Researcher: The target is the HTH-type transcriptional activator RhaR from Bacteroidota: MIYQGKQNEYFELEYVDCDNFRSFRPIVSGALQLLWFQSDGNKLIIDGIHQTFNNNQIVSLSQYHHVQYEQINAMKMLRFNSEFYCIINHDSEVGCKGVLYYTPAKIPVVSVQEPQFAIMNDAWNLTDMELEMKDELQLEMLQIVLKRILILCTRIYKMQGTLSFIDDSQHNLIREFNFLVEQNFKEQHSVSYYAGLLHKSPKTITNTFKKIDEKSPLQLIHDRILLEAKNLLHYTKRDISEIAYELGFENVQVFSRFFKRLSGISPTEFRLK

The starting minibinder is: MMQYFLDRMRRRGASDDEAIDAYFDFEEYVQLEAGDAPFLGLNVDDMSDEQLEELDRLFEEFLRSR

Here is the predicted structure of the unmutated complex.
């Protein structure tokens, strides 16, 4: 069931099972996801890696993940875009600093257990009920319930691995880099800007990315700009020049070459698809 | 920075599209090879003579490596 707001707010809650999983796209462009598995033996391919998820595991997926469903037995699937709820603007409230969505290499897995299960289950059921309400408060109520779900996930995840999580400074550095890129990518395209915010040299950042076998920091920045460009081209009627300037390009010609270099086609061709 | 690079490429006879494509290749080259060197994102007008010499050196190294 989908909520679509007047300001392009998007929120979706679906029940996915062995009979219907092939009809769902594993990724929606520009959306973050929570998958709450309701059974054992759910098999996904995430970034080329085969993984099995079991009952009461919740996984968070960002726009950076490539996902395929091999076999889904039962799960609840929650999706939302930044227009609905911006994780970056609300980071102080959910306390994660990119832990749920911007963790390099590994997918966060939240295991919901007895004390938290009832509260988590109530929040997801309230979301279901609120999606059926068609009043002027629906948007605000869905946002409140999503915020509650995100806080619960963050708390459980931190409790599961807080000590090991604190000691991994290289993964923390990449996560903080990714988080800063999400906040600033429209205005700041250079690795040196982000390295400066982290009090590191660009070489230190690049070498840290190499050690973890992640995309380079420059590729990460460029991929985020490209994702936003694709969303603006697809979901708005704005002039390509206006999009170029919003994304921090000096002119439309530079933006068009950037876009074609990364996507293989021009912005005009992309919009016409 | 980008405009400085584009102007140098145009003086070498590159089309606008060729110069822009080369700039993105240069940006990637600097990240992989130089690391800490140039002042990507800085205004060229604010660079010292030593910084401009380093930038020009990296530009020439890049062109030789292509």
């Amino acid at each position: 069931m989908i909520y679509q707001g007047k300001q392009n707010e998007y929120f979706e809650l679906e029940y996915v099972d062995c009979d219907n999983f092939r009809s769902f796209r594993p990724i929606v462009s520009g959306a973050l996801q929570l998958l709450w598995f309701q059974s054992d033996g759910n098999k996904l391919i995430i970034d080329g890696i085969h993984q099995t998820f079991n009952n009461n595991q919740i996984v968070s997926l960002s726009q950076y993940h490539h996902v395929q469903y091999e076999q889904i037995n039962a799960m609840k699937m929650l999706r939302f875009n930044s227009e609905f709820y911006c994780i970056i603007n609300h980071d102080s409230e959910v306390g994660c600093k990119g832990v749920l969505y911007y963790t390099p290499a590994k997918i966060p897995v939240v295991s919901v257990q007895e004390p938290q299960f009832a509260i988590m289950n109530d929040a997801w059921n309230l979301t279901d009920m609120e999606l059926e309400m068609k009043d002027e408060l629906q948007l605000e109520m869905l946002q409140i319930v999503l915020k509650r779900i995100l806080i619960l996930c963050t708390r459980i995840y931190k409790m599961q691995g807080t000590l090991s999580f604190i000691d991994d400074s290289q993964h923390n550095l990449i996560r903080e880099f990714n988080f800063l890129v999400e906040q600033n990518f429209k205005e700041q395209h250079s690795v040196s800007y982000y390295a400066g915010l982290l009090h590191k040299s660009p070489k230190t950042i690049t070498n840290t990315f190499k050690k973890i076998d992640e995309k380079s920091p420059l590729q990460l920045i460029h991929d985020r700009i490209l994702l936003e460009a694709k969303n603006l081209l697809h979901y708005t009627k704005r002039d390509i020049s206006e999009i170029a300037y919003e994304l921090g390009f000096e002119n439309v010609q530079v933006f068009s070459r950037f876009f074609k270099r990364l996507s293989g086609i021009s912005p005009t061709e992309f919009r016409l698809k | 920075m980008m405009q400085y690079f584009l102007d140098r490429m145009r003086r070498r006879g590159a089309s606008d599209d060729e110069a822009i494509d080369a700039y993105f290749d240069f940006e990637e080259y600097v990240q992989l090879e130089a690391g800490d060197a140039p002042f990507l994102g800085l205004n060229v007008d604010d660079m010292s003579d030593e910084q401009l010499e380093e930038l020009d050196r990296l530009f020439e190294e890049f062109l030789r490596s292509r």

Modeller: All structures and binding changes here are computed predictions, not laboratory measurements.

Researcher: Binder Met2 rests on target Val254, Glu27 contacts target Leu218 and His222, and Glu28 pairs with target Arg261. Does Met2Ile/Glu27Tyr/Glu28Asp make the binder stickier?

Modeller: No, it is predicted to be far less sticky. No reliable bound arrangement emerges, so no single mutation can be blamed.

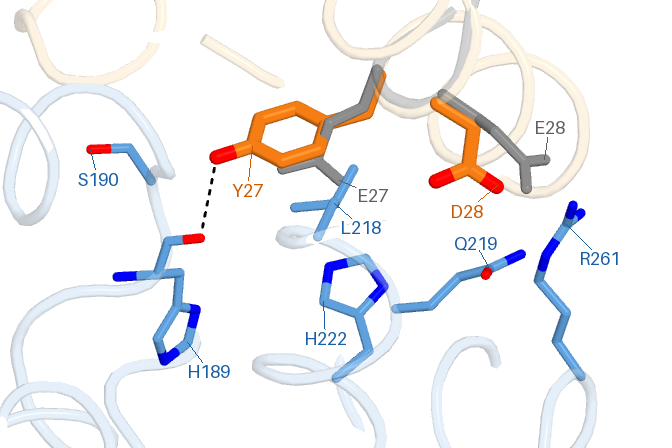
Glu27Tyr/Glu28Asp near target Leu218, His222 and Arg261, with old side chains gray, new ones orange and target residues blue. These views use one predicted model apiece and draw its polar contacts as dashes; the text follows the consensus of the predictions, so the two can differ.

Researcher: Gln31, on the binder's second helix, lies against target Val191 and Leu218. True or false: Gln31Glu binds less tightly than the start.

Modeller: False; it is predicted to bind more tightly and becomes the best design so far. Glu31 still touches Leu218 and hydrogen-bonds to its backbone and to target Ser216. A carboxylate probably accepts these bonds better than the amide.

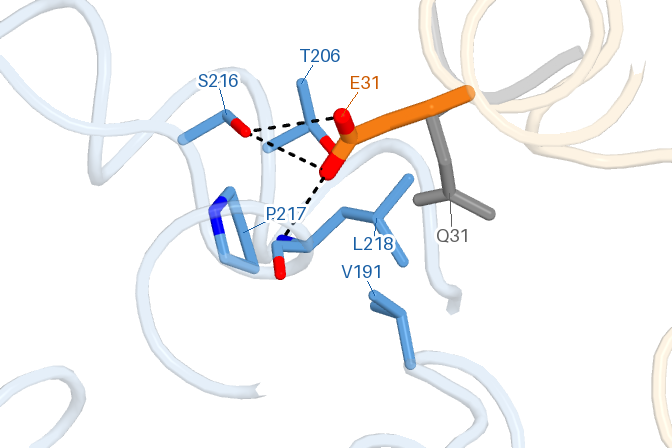
Gln31Glu beside target Ser216 and Leu218.

Researcher: Binder Ile20 nestles against target Gln253, Val254 and Arg257, while Glu60 has no stable contact. Would Ile20Met/Glu60Gln help or hurt?

Modeller: Hurt badly, the prediction says, leaving the binder's placement uncertain. I suspect flexible methionine fits less well than branched isoleucine, though the mutations aren't separated.

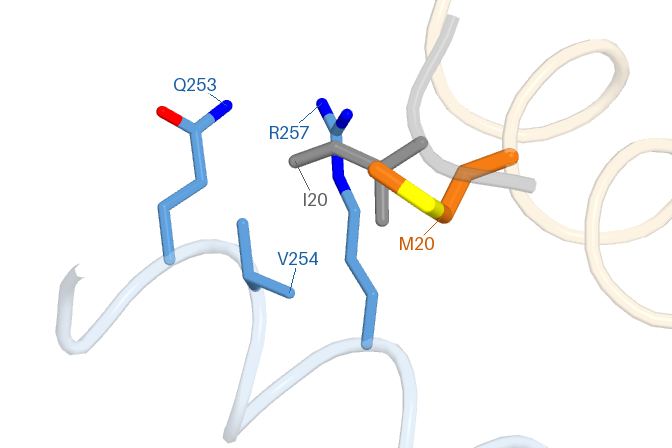
Ile20Met beside target Gln253, Val254 and Arg257.

Researcher: Glu53, on the binder's third helix, makes no lasting target contact. Could Glu53Arg cost some grip?

Modeller: No, the predicted grip stays about the same. Arg53 finds no partner either, which probably explains why reversing the charge matters little. It isn't kept.

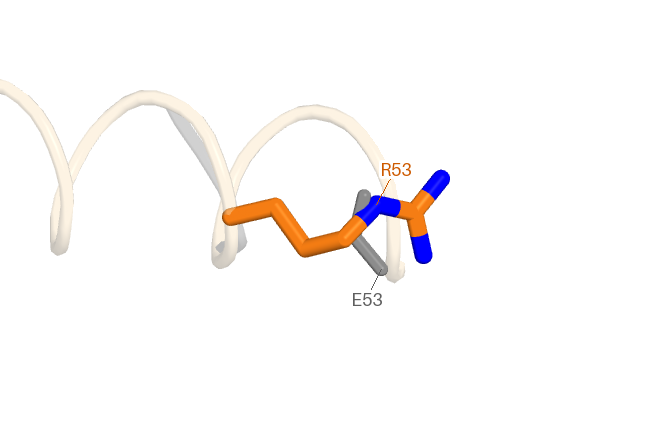
Glu53Arg, with no target residue close enough to draw.

Researcher: Gly35, in a binder loop, grazes target Pro202 and Lys203. How should Gly35Arg rank against the best design so far?

Modeller: About level in predicted binding, so glycine stays. Arginine only brushes the same residues, its length apparently adding nothing.

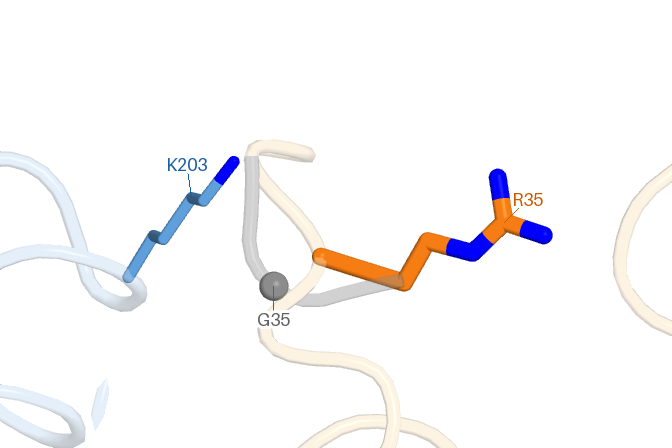
Gly35Arg near target Lys203.

Researcher: Binder Ile20 sits on the target's Val254 patch, Glu27 reaches target His222, and Glu31 bonds to target Ser216 and Leu218. Does Ile20Phe/Glu27Ile/Glu31Asp make it stickier?

Modeller: No, far less sticky in the prediction, with no trustworthy complex. Phenylalanine may crowd the patch, isoleucine's side chain cannot hydrogen-bond, and aspartate may fall short; any could contribute.

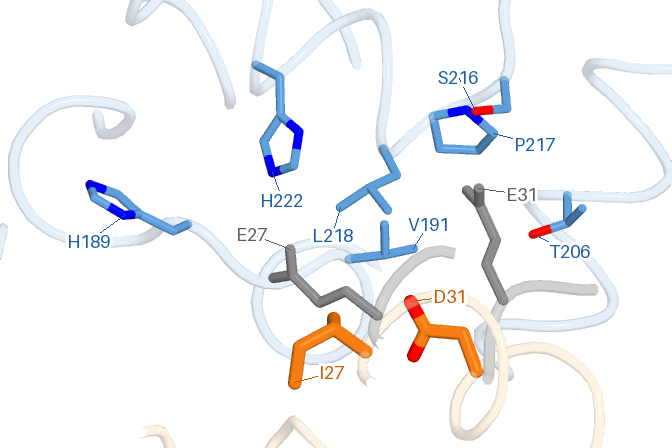
Glu31Asp/Glu27Ile laid onto the earlier design's pose, near target Ser216, Leu218 and His222.

Researcher: Binder Glu27 contacts target Leu218 and His222, and loop residue Asp36 hydrogen-bonds to target Ser201 and the Lys203 backbone. True or false: Glu27Asp/Asp36Ile binds less tightly than the best design so far.

Modeller: True, predicted binding is much weaker, and the docking is uncertain. Shortening one acid and replacing the other with a hydrocarbon may disrupt both polar attachments.

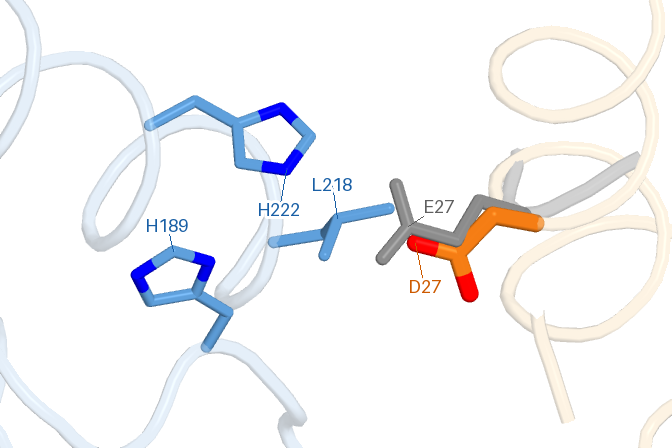
Glu27Asp near target Leu218 and His222.

Researcher: Binder Gly35 skims target Pro202 and Lys203, while Asp45, also in a loop, has no regular partner. Would Gly35Pro/Asp45Ser help or hurt?

Modeller: Help, by prediction, and both are carried forward. Pro35 packs against Lys203, while Ser45 makes no steady contact. Binder Asp17 gains a salt bridge to target Arg257, though Asp36 loses its bond to target Ser201. Proline may stiffen the loop usefully, but its effect isn't isolated.

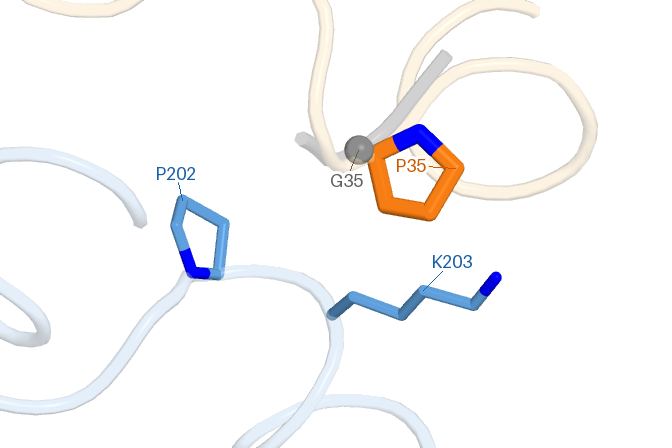
Gly35Pro beside target Pro202 and Lys203.

Researcher: Binder Phe24 lies against target Phe258 and Arg261, Asp25 pairs with that arginine, and Glu31 bonds to target Ser216 and Leu218. Could Phe24Ile/Asp25Asn/Glu31Met cost some grip?

Modeller: Yes, the predicted grip loosens sharply, and no dependable pose remains. An aromatic ring and two charges go together, so their contributions can't be separated.

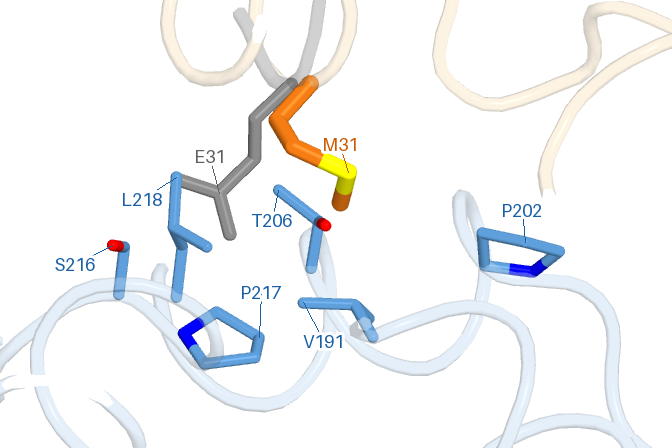
Glu31Met laid onto the earlier design's pose, near target Ser216 and Leu218.

Researcher: Binder Asp25 pairs with target Arg261. In the loop, Pro38 has no steady contact and Leu40 grazes target Ser192. Where should Asp25Phe/Pro38Asp/Leu40Ser rank?

Modeller: Roughly level with the best design so far in predicted binding, and it isn't adopted. Phe25 only brushes Arg261 and Ser40 stays marginal, but Asp38 forms a backbone hydrogen bond with Ser192. Gains may offset the lost salt bridge, or that bridge may matter little.

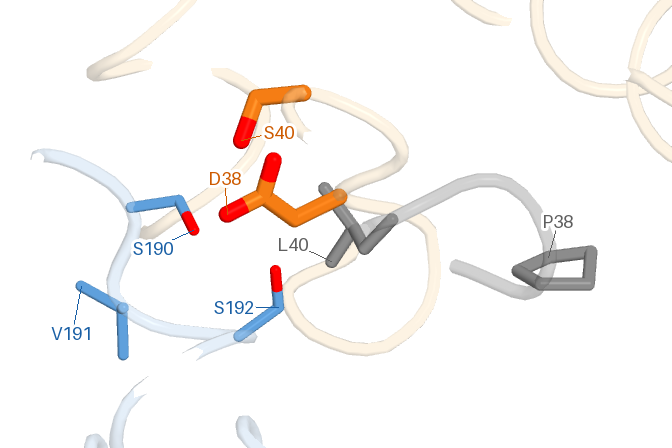
Pro38Asp/Leu40Ser near target Ser190, Val191 and Ser192, with the old binder laid onto the new pose.

Researcher: Binder Glu28 also forms a salt bridge with target Arg261. Does Glu28Gln make the binder stickier?

Modeller: No, about equally sticky in the prediction, so glutamate stays. Gln28 just grazes target Leu218 and Gln219, and binder Asp17 loses its bridge to target Arg257. Glu28's charge seems dispensable, perhaps because exposed ion pairs compete with water.

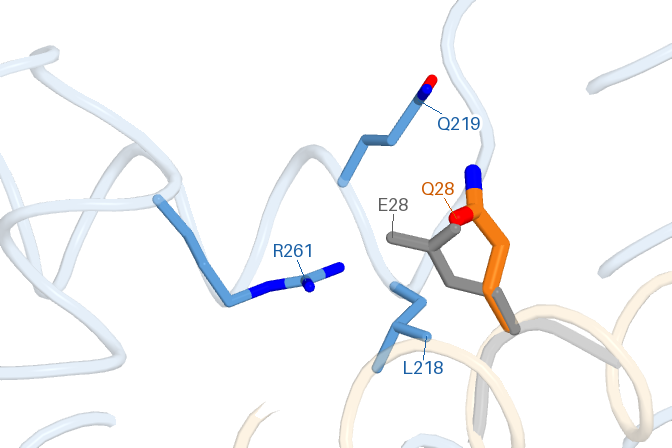
Glu28Gln near target Leu218, Gln219 and Arg261.

Researcher: Binder Asp17 bonds to target Gln253 and Arg257, and Glu27 contacts target Leu218 and His222. True or false: Asp17Glu/Glu27Asn binds less tightly than the best design so far.

Modeller: True, it is predicted to bind less tightly. Glu17 keeps the Arg257 bridge but loses Gln253, while Asn27 loses His222 and scarcely reaches Leu218. Side-chain length may matter at either position.

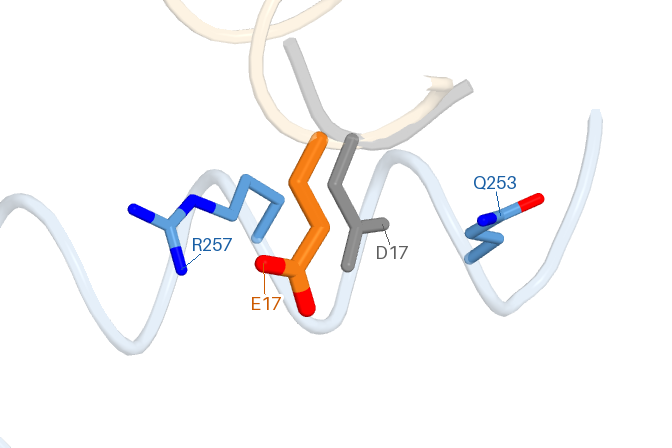
Asp17Glu beside target Gln253 and Arg257.

Researcher: Tyr4, Leu32 and Leu58, one on each binder helix, all lack stable target contacts. Would Tyr4Trp/Leu32Glu/Leu58Val help or hurt?

Modeller: It is predicted to help, and all three are kept. Glu32 forms a salt bridge with target Lys210, although binder Glu27 slips off target Leu218. The new charge pair is the likeliest reason, but Trp4 and Val58, still without steady contacts, could act through the fold.

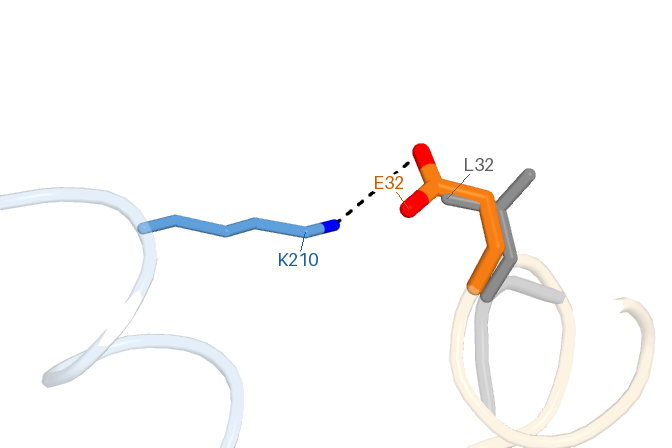
Leu32Glu beside target Lys210.

Researcher: Binder Asp16 grazes target Gln253, Asp25 pairs with target Arg261, and Gly41 skims target Ser192. Could Asp16His/Asp25Gly/Gly41Ala cost some grip?

Modeller: Yes, the modelled grip loosens. His16 settles against Gln253 and Ala41 stays marginal, but the bridges from binder Asp25 to Arg261 and Asp17 to target Arg257 vanish. Earlier variants tolerate losing each, so glycine destabilizing the helix is another possible cause.

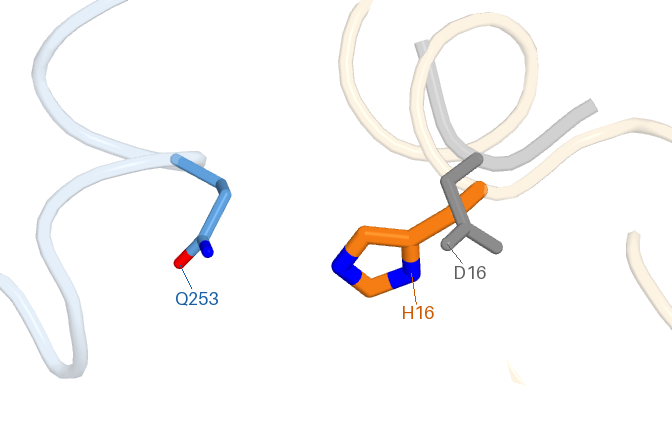
Asp16His beside target Gln253.

Researcher: Binder Asp25 and Glu28 both pair with target Arg261. How should Asp25Glu/Glu28Gln rank against the best design so far?

Modeller: About level in predicted binding, so neither is kept. Both bridges disappear, as does binder Glu32's to target Lys210. Meanwhile binder Phe24 touches target Val254, and Glu27 regains target Leu218 and His222, which may compensate.

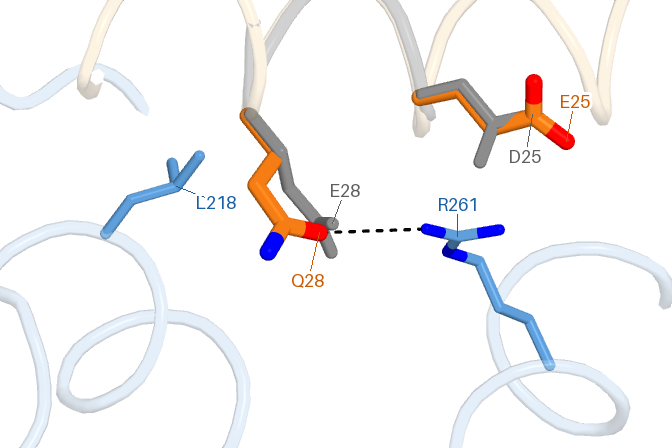
Glu28Gln/Asp25Glu near target Leu218 and Arg261.

Researcher: Binder Met2 and Ile20 both cover target Val254, with Ile20 also touching Gln253 and Arg257. Does Met2Ser/Ile20Gln make the binder stickier?

Modeller: No, it is expected to be far less sticky. Ser2 hydrogen-bonds to target Glu250 and Gln20 still touches Val254 and Arg257, but binder Asp17 loses its bond to Gln253. Polar side chains probably make a poor cover for the hydrophobic valine.

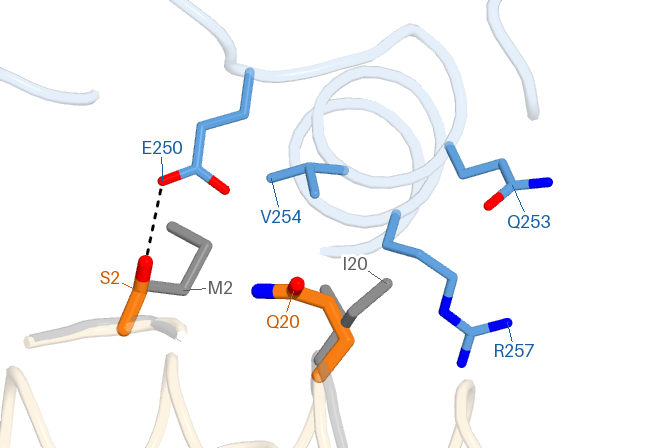
Ile20Gln/Met2Ser near target Glu250, Gln253, Val254 and Arg257.

Researcher: Binder Glu31 hydrogen-bonds to target Ser216 and the Leu218 backbone. True or false: Glu31Trp binds less tightly than the best design so far.

Modeller: True, predicted binding is weaker. Trp31 leans on target Val191 and Pro202 instead, both hydrogen bonds go, and binder Glu32 loses target Lys210. Extra nonpolar contact apparently cannot replace a well-placed acceptor.

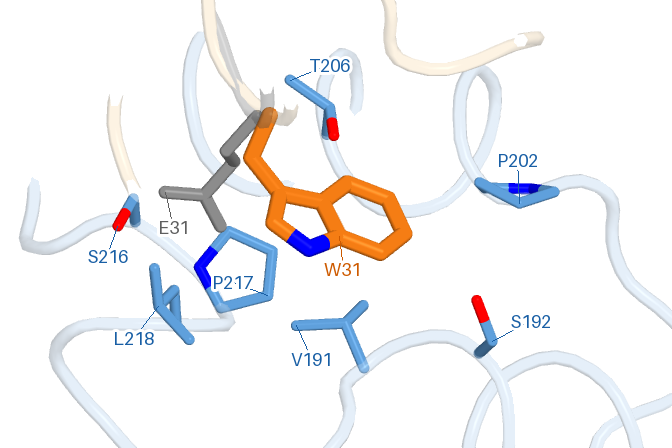
Glu31Trp among target Val191, Pro202, Ser216 and Leu218.

Researcher: Which design is best overall?

Modeller: The one carrying Tyr4Trp/Gln31Glu/Leu32Glu/Gly35Pro/Asp45Ser/Leu58Val, with a confidently modelled interface and far better predicted binding than the start: MMQWFLDRMRRRGASDDEAIDAYFDFEEYVEEEAPDAPFLGLNVSDMSDEQLEELDRVFEEFLRSR

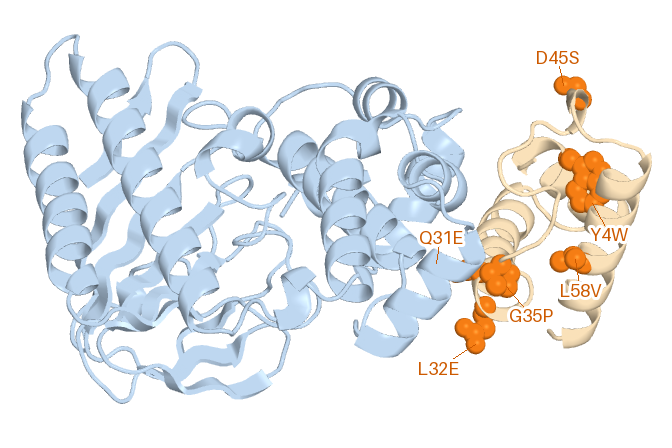
The final complex, with the target pale blue, the binder pale orange and side chains that differ from the start as orange spheres.

Researcher: What does this target want from a binder?

Modeller: The predictions favor a helix that combines hydrophobic packing with well-placed acids. Binder Ile20 and Phe24, supported by Met2, cover the target surface around Val254 and Phe258. The clearest single preference is glutamate at binder position 31, accepting hydrogen bonds from target Ser216 and the Leu218 backbone.

With less certainty, they favor binder Asp17 and Asp21 facing target Arg257, Glu32 facing target Lys210, and Pro35 and Asp36 against target Lys203. The salt bridges from binder Asp25 and Glu28 to target Arg261 look more negotiable.

They disfavor tryptophan at binder position 31 and polar replacements over target Val254. Every variant replacing binder Ile20 or Glu27 also fares worse, though always with other mutations, so both are safest left alone, even if Glu27 has no steady contact in the final model.